The target is a dynein light chain from Hexamita inflata. The site is a helix and the exposed edge of a neighbouring beta strand, with hydrophobic side chains between them and charged ones around the rim.

Target sequence: MTQADVKELYERIPKHIGVAGFIIFTDEGVKIESSFQDEETFKYRKEILQFALTSRAAIQDIDPNNELHYLRVRSDRREYICIPRDKYFIIVITLPDKIQELKKMGVEKKDK

Starting design, an 84-residue minibinder: HFSLKELKALLRLLIQIVQNVIKLMDNDTEEFRKELEEIKEKFRELMDRDDEEAEKEAEELDERLEELLKKYGIEVEVTIPTKH

Co-folded model of the target and the binder:
Amino acid sequence: MTQADVKELYERIPKHIGVAGFIIFTDEGVKIESSFQDEETFKYRKEILQFALTSRAAIQDIDPNNELHYLRVRSDRREYICIPRDKYFIIVITLPDKIQELKKMGVEKKDK
Amino acid sequence: HFSLKELKALLRLLIQIVQNVIKLMDNDTEEFRKELEEIKEKFRELMDRDDEEAEKEAEELDERLEELLKKYGIEVEVTIPTKH
């Protein structure tokens, strides 16, 4: 993954409402980039890599001609969005309660 | 209209997700962990079987897992490209 690729992701990912942060790691678990402190990055990478790899394998078992486009997992406080690419995963972590709070405040949304 | 193979793949995916997500949750409970271990044990018993009884057990296990997800507020969405 090049520096230009990383810069593009930084520009796109943080602009979404409710995003707590993101992590990019390889299929082998090597951190490419993280917006979190090292301790949180390690914890997220450890758990999310396991289910991301398993999910991709499961989809291929169901139909070898398909591939995982993305995986979204929501728990009570956090949402994890896993986006596989050729050689890495992009993980976006959101705070659904914060998204709902902003909607209640009437925060203006970009809408055409 | 899931085959047994497809249902096992989905169960493996969901069980793995829940197993990892429970460690990321702030309010993990012993009850939740215990319920998950029961589902995992039954899934292990199911993995190597291909008979009609196994298909019924897999469907029942999926229902148990869905109830567990609802109970603890976990939602999973898997998206694949649409074939054209």

The binder lays its first helix along the target helix, from target Lys43 to Ile62, and pairs a strand with target His69 to Arg74. All structures and binding effects here are computed, not measured. Each step mutates the current lead, the best design so far, and its mutations are discarded unless they produce a new lead. Target residues are always marked as such, and all others belong to the binder.

The first step, Ile17 to Phe with Leu24 to Ile, is predicted to impair binding severely. Ile17 normally rests against target Phe51, Leu71 and Val73, and Leu24 against target Lys43, Tyr44, Glu47 and Tyr80. The variant cannot be placed reliably on the target. A bulky ring or a shifted branch may fit these patches poorly, though either mutation could be responsible.

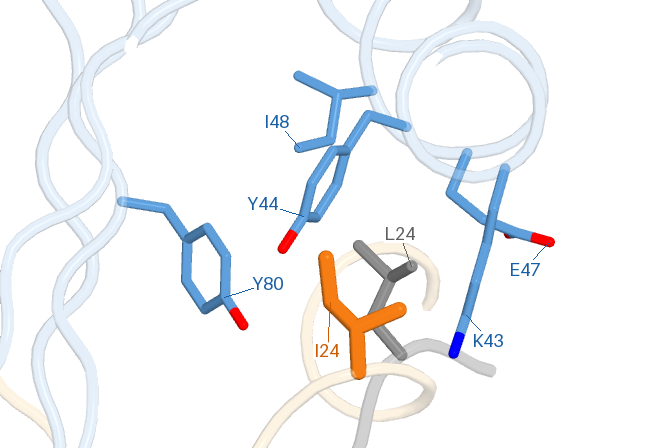
Leu24 to Ile, with the old side chain in gray, the new one in orange, and target residues including Tyr44, Glu47 and Tyr80 in blue. These views use one predicted model apiece and draw its polar contacts as dashes; the text goes by what most predictions agree on, which may be fewer bonds.

Changing Glu75 to Arg and Lys83 to Tyr leaves predicted binding about the same. Arg75 brings a like charge near target Arg74 but keeps the backbone hydrogen bond to it. Tyr83 gives up a salt bridge to target Asp63 and only brushes target Asn65 and Asn66. The strand pairing seems to tolerate this charge reversal.

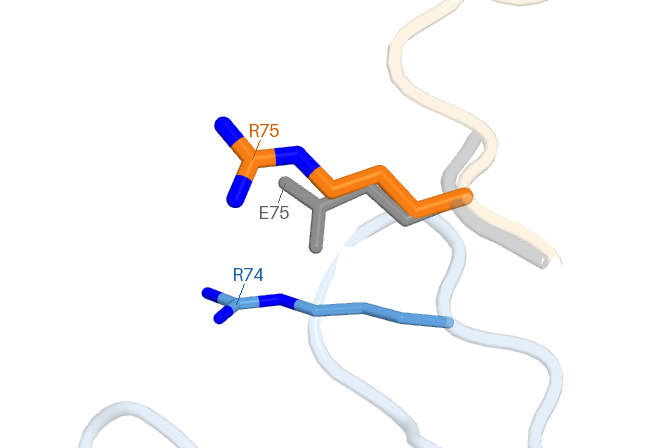
Glu75 to Arg beside target Arg74.

Next, Arg12 to Lys and Leu13 to Gln are predicted to impair binding greatly. Arg12 forms a salt bridge with target Asp61 in the lead, and Leu13 lies against target Ser55 and Ala58. No dependable complex emerges for the variant. Lysine may lack the reach, or glutamine may place its amide awkwardly between the helices.

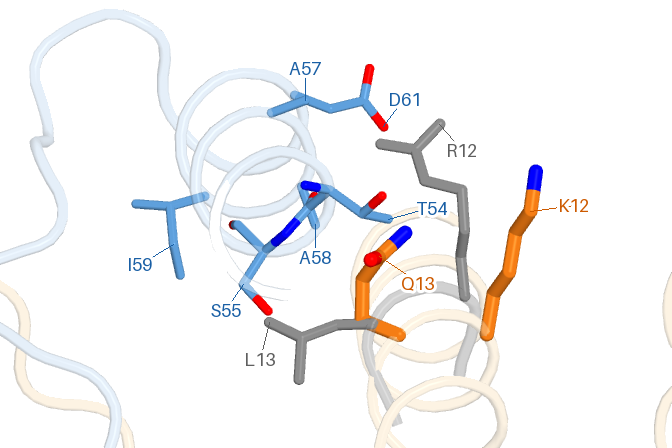
Leu13 to Gln and Arg12 to Lys, with target Ser55, Ala58 and Asp61.

With Glu77 to Asp and Thr79 to Ala, predicted binding is essentially unchanged. Both side chains lose hydrogen bonds to target Tyr70, and Arg12 loses its salt bridge. However, the backbone pairing survives, and Glu75 takes over the salt bridge to target Arg72 from position 77, which may cushion the losses.

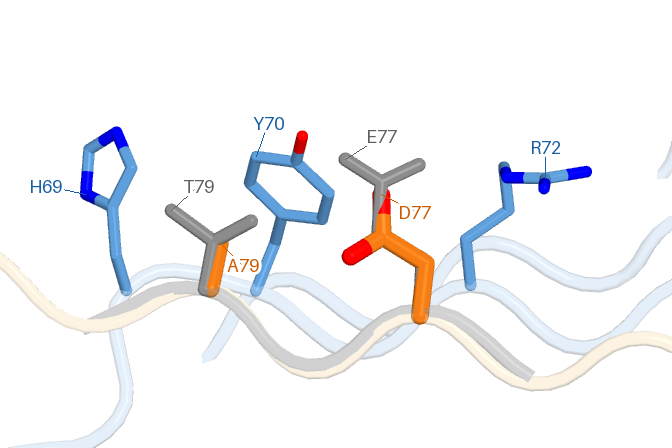
Thr79 to Ala and Glu77 to Asp along target His69, Tyr70 and Arg72.

Val21 to Thr with Met25 to Arg makes no appreciable difference to predicted binding. Val21 leans on target Phe51, which the more polar Thr21 only grazes. Arg25 keeps methionine's contact with target Asp76, adding a salt bridge to it and a hydrogen bond to target Ser75. Gain and loss may cancel, or both may be small.

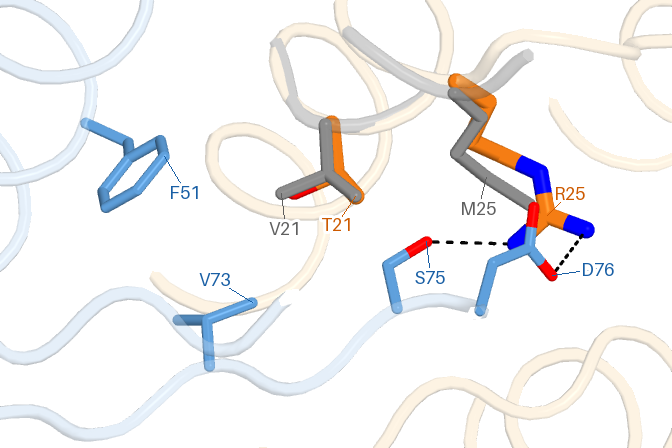
Met25 to Arg and Val21 to Thr near target Phe51, Ser75 and Asp76.

Leu13 to Asn and Ile80 to Val are predicted to improve binding, and both enter the current lead. Asn13 still sits against target Ser55 and Ala58, but now hydrogen bonds to target Thr54 and Ser55, including the latter's backbone. Its short amide plausibly suits these hydroxyls better than the longer glutamine. Val80 retains target Ile59 and also meets target Asn66, so either mutation may contribute.

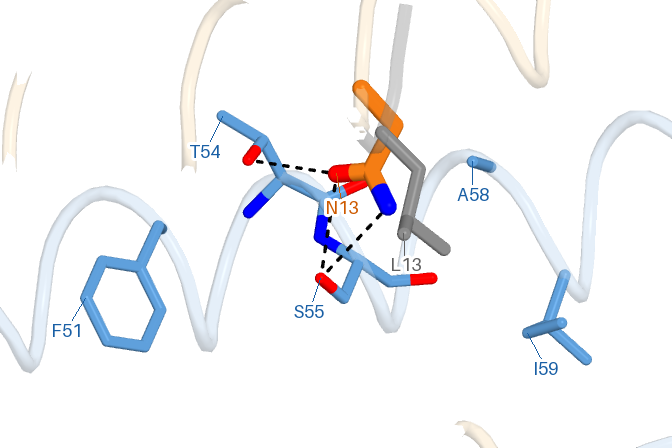
Leu13 to Asn facing target Thr54, Ser55 and Ala58.

The step combining Gln16 to Glu, Asp26 to Glu and Thr79 to Asn is predicted to impair binding. Glu16 gains a hydrogen bond to target Gln50, Glu26 preserves the salt bridges to target Arg77 and Arg78, and Asn79 shifts a side-chain hydrogen bond from target Tyr70 to His69. These contacts do not explain the decline.

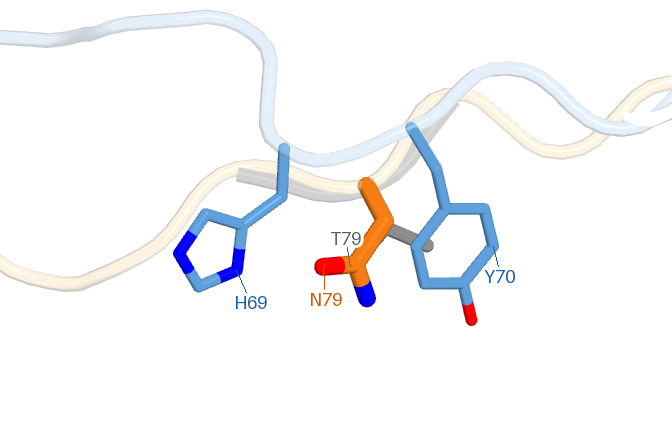
Thr79 to Asn beside target His69 and Tyr70.

Together, Asn13 to Leu, Lys23 to Gly and Val76 to Ile are predicted to impair binding. Leucine cannot make the hydrogen bonds of Asn13, while glycine gives up most of the contact with target Glu47 and may loosen the helix. Ile76 touches target Val73 as valine does, making the other mutations likelier causes.

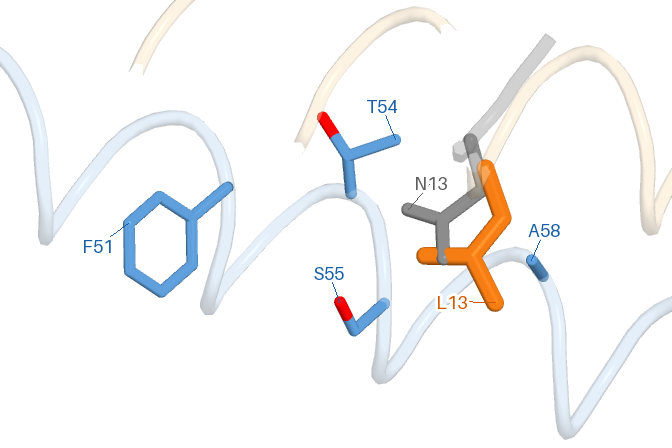
Asn13 to Leu with target Thr54, Ser55 and Ala58.

Mutating Leu24 to Met and Ile74 to Glu is predicted to impair binding sharply. In the current lead, Leu24 nestles among target residues including Tyr44, Ile48 and Tyr80, and Ile74 rests on target Ser75. The variant's placement is uncertain. Flexible methionine may fill the pocket less well, or glutamate may be costly where a hydrophobic side chain sits.

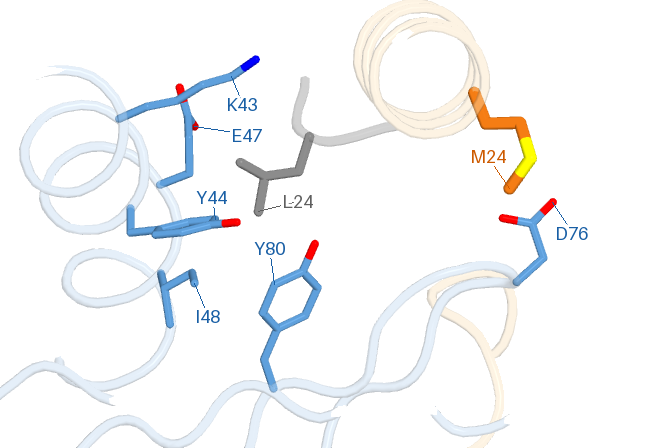
Leu24 to Met, overlaid on the earlier design's pose, among target Tyr44, Ile48 and Tyr80.

Asn20 to Lys with Val76 to Thr is predicted to impair binding badly, and gives no trustworthy bound structure. Asn20 hydrogen bonds to target Gln50 and the backbone of target Glu47, an arrangement a long lysine is unlikely to copy. Threonine puts a hydroxyl where Val76 meets hydrophobic target Val73. Either could be disruptive.

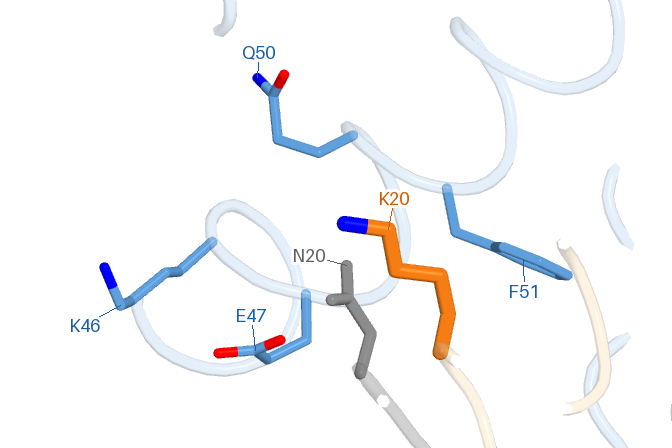
Asn20 to Lys near target Lys46, Glu47, Gln50 and Phe51.

For Asp26 to Asn and Glu75 to Gly, the prediction is greatly impaired binding. Neutral Asn26 loses the salt bridges to target Arg77 and Arg78. Gly75 keeps its backbone bond but loses the bridge to target Arg72. Since arginine is tolerated at position 75 in the starting design, the lost charge at 26 or glycine's flexibility seems the likelier explanation.

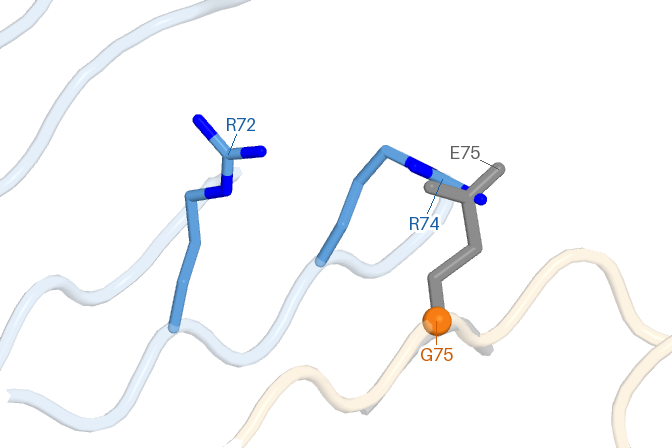
Glu75 to Gly beside target Arg72 and Arg74.

Asn20 to Val and Gly73 to Thr are predicted to impair binding heavily, leaving the binder's position unresolved. Valine cannot reproduce the side-chain hydrogen bonds of Asn20 and is a poor helix former. Gly73 only skims target Arg74 to Asp76, but its loop may need a backbone shape that threonine resists.

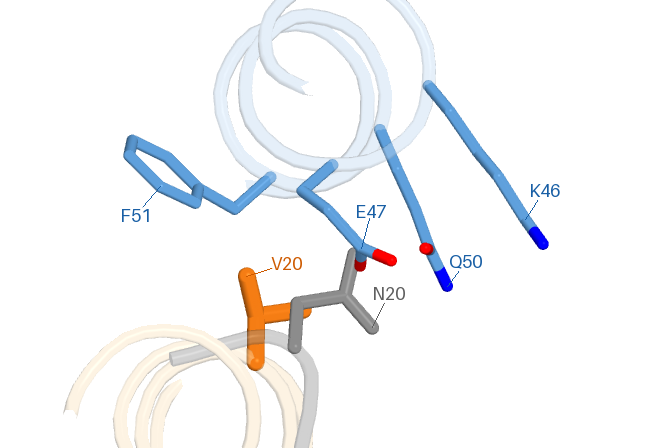
Asn20 to Val with target Glu47, Gln50 and Phe51.

Pairing Ala9 to Glu with Glu75 to Ile is predicted to impair binding by a wide margin. Ala9 lies close to target Ala58 and Ile62, a nonpolar spot where a larger, charged residue may not fit. Isoleucine at 75 cannot form the salt bridge to target Arg72. Without a reliable model of the complex, both explanations remain tentative.

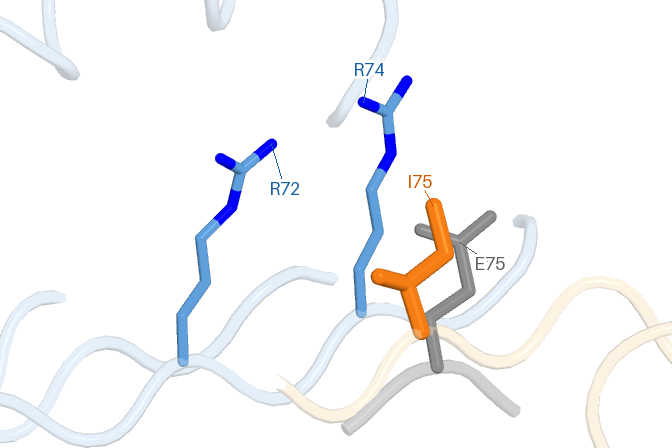
Glu75 to Ile next to target Arg72 and Arg74.

Glu77 to Leu and Val80 to Phe are predicted to impair binding. Leu77 keeps the backbone pairing but loses the hydrogen bond to target Tyr70 and the salt bridge to target Arg72. Aspartate loses these too without evident cost, so leucine's hydrophobicity may matter, or Phe80 may crowd valine's partners, target Ile59 and Asn66.

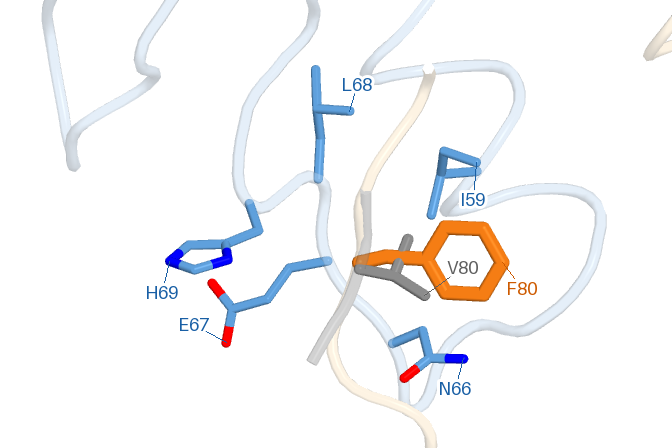
Val80 to Phe among target Ile59, Asn66 and Leu68.

A step with Leu10 to Met and Lys23 to Glu is predicted to impair binding strongly. Met10 maintains the contact with target Ile62, whereas Glu23 puts a negative charge beside target Glu47. Repulsion is a plausible cause, and the loss of hydrogen bonds from Asn13 and Asn20 suggests a disturbance along the helix.

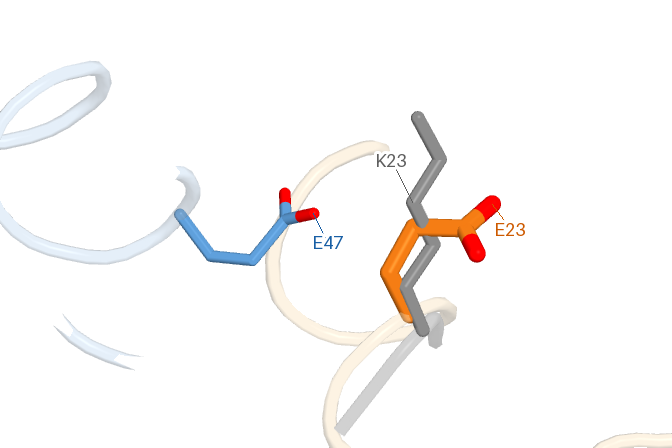
Lys23 to Glu opposite target Glu47.

Lys5 to Arg, Asn20 to His and Thr79 to Asn are predicted to improve binding, and all are carried forward. Arg5 reaches the backbone of target Ile62, where lysine has no steady contact. His20 hydrogen bonds to target Glu47 and lies against target Gln50 and Phe51, offering both polarity and a flat ring. Asn79 bonds to target His69, as it does in the earlier, discarded combination, so that bond alone does not ensure a gain.

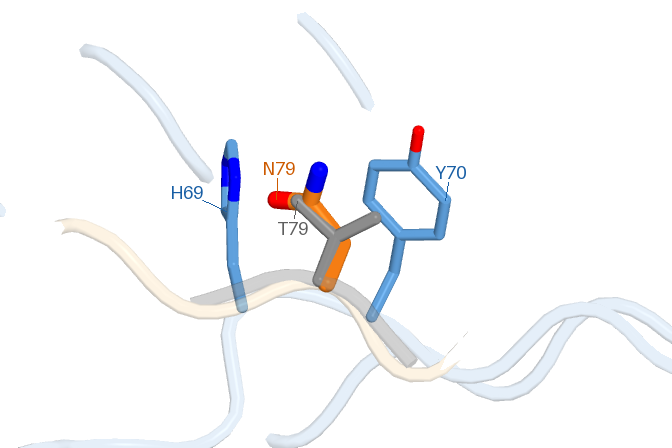
Thr79 to Asn against target His69 and Tyr70.

The combination of Asn13 to Leu, Ile39 to Met and Glu67 to Lys is predicted to impair binding. Leu13 touches target Thr54, Ser55 and Ala58 but forfeits the hydrogen bond to the serine. Binder positions 39 and 67 have no lasting target contact before or after, which points toward position 13, although effects on the binder's fold remain possible.

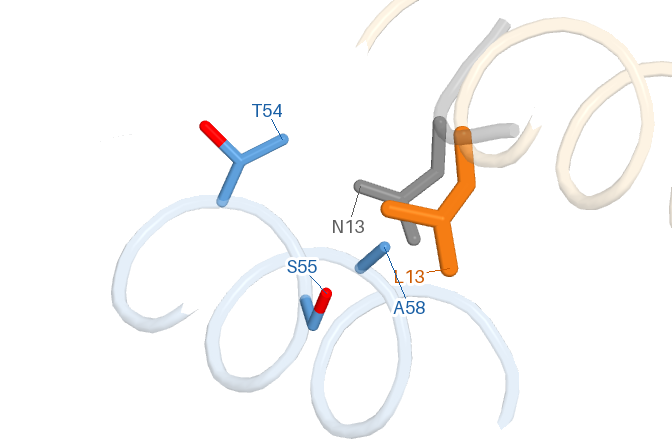
Asn13 to Leu beside target Thr54, Ser55 and Ala58.

When Asn13 to Leu comes with Ile74 to Val and Val78 to Ile, predicted binding holds roughly steady. The same hydrogen bond disappears, Val74 makes lighter contact with target Ser75, and Ile78 stays on target Ile59. The larger Ile78 may compensate, but the contacts do not establish this. Any advantage of Asn13 appears to depend on context.

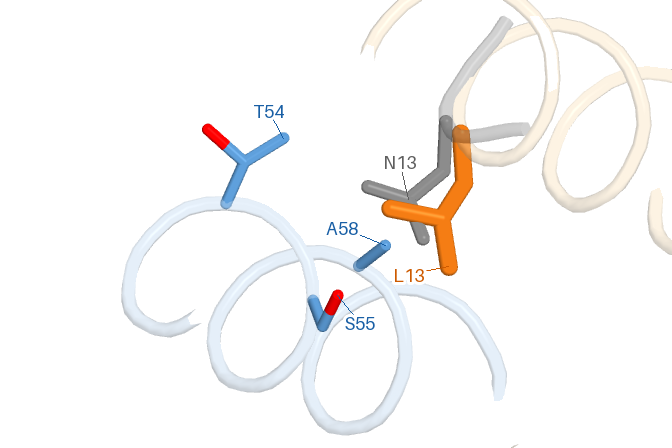
Asn13 to Leu near target Thr54, Ser55 and Ala58.

Glu6 to Gln and Pro81 to Lys are predicted to improve binding, and both are kept. Gln6 remains against target Ile62 and adds a hydrogen bond to its backbone. Where Pro81 simply rests on target Glu67, Lys81 adds a backbone hydrogen bond and a salt bridge. Lys83 also pairs with the backbone of target Asn65. Proline lacks a backbone NH, so replacing it plausibly lets the strand pairing extend.

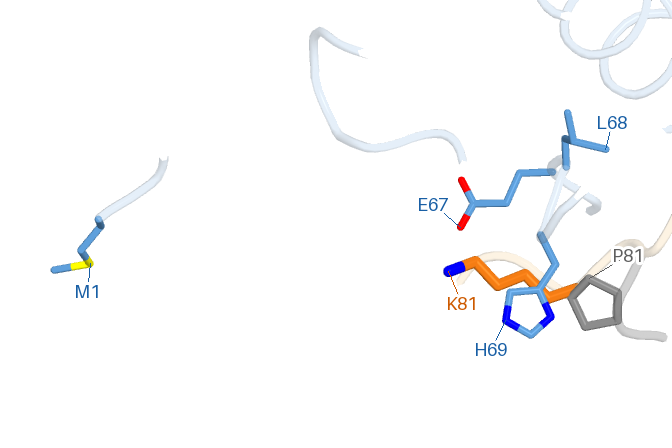
Pro81 to Lys alongside target Glu67, Leu68 and His69.

This lead is the best design overall, with a confidently modelled interface and predicted binding far better than at the start. It carries Lys5 to Arg, Glu6 to Gln, Leu13 to Asn, Asn20 to His, Thr79 to Asn, Ile80 to Val and Pro81 to Lys.

Final sequence: HFSLRQLKALLRNLIQIVQHVIKLMDNDTEEFRKELEEIKEKFRELMDRDDEEAEKEAEELDERLEELLKKYGIEVEVNVKTKH

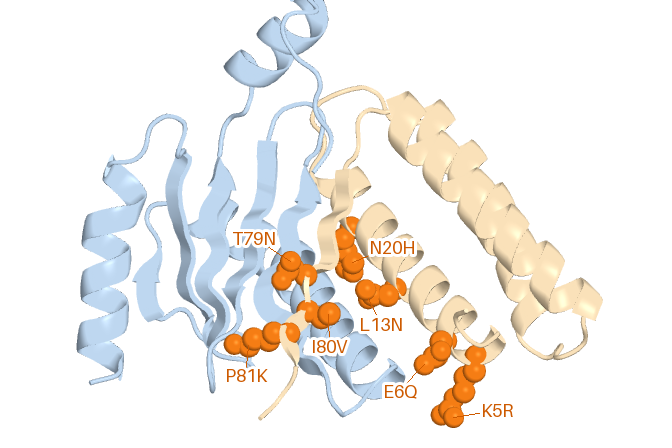
The final complex, with the target pale blue, the binder pale orange and side chains that differ from the start as orange spheres.

Because mutations come in groups, preferences at single positions are inferences. On the binder's helix, the predictions favor hydrophobic Ile17 against target Phe51 and Val73, Leu24 by target Tyr44 and Tyr80, and small Ala9 with Leu10 at target Ile62. Among these belong polar residues that both pack and hydrogen bond: Gln6, Asn13 and His20. Just beyond the helix, Asp26 supplies a negative charge for target Arg77 and Arg78.

On the strand, the predictions favor extended backbone pairing, with aliphatic residues at 76, 78 and 80 facing target Val73 and Ile59, an acid near target Arg72, and Lys81 by target Glu67. Positions 75, 77 and 79 allow some variety. The predictions argue against glycine or proline in this strand, aromatic bulk at 17 or 80, reshaping Leu24, glutamine at 13, lysine or valine at 20, neutralizing Asp26, and negative charge at 9, 23 or 74.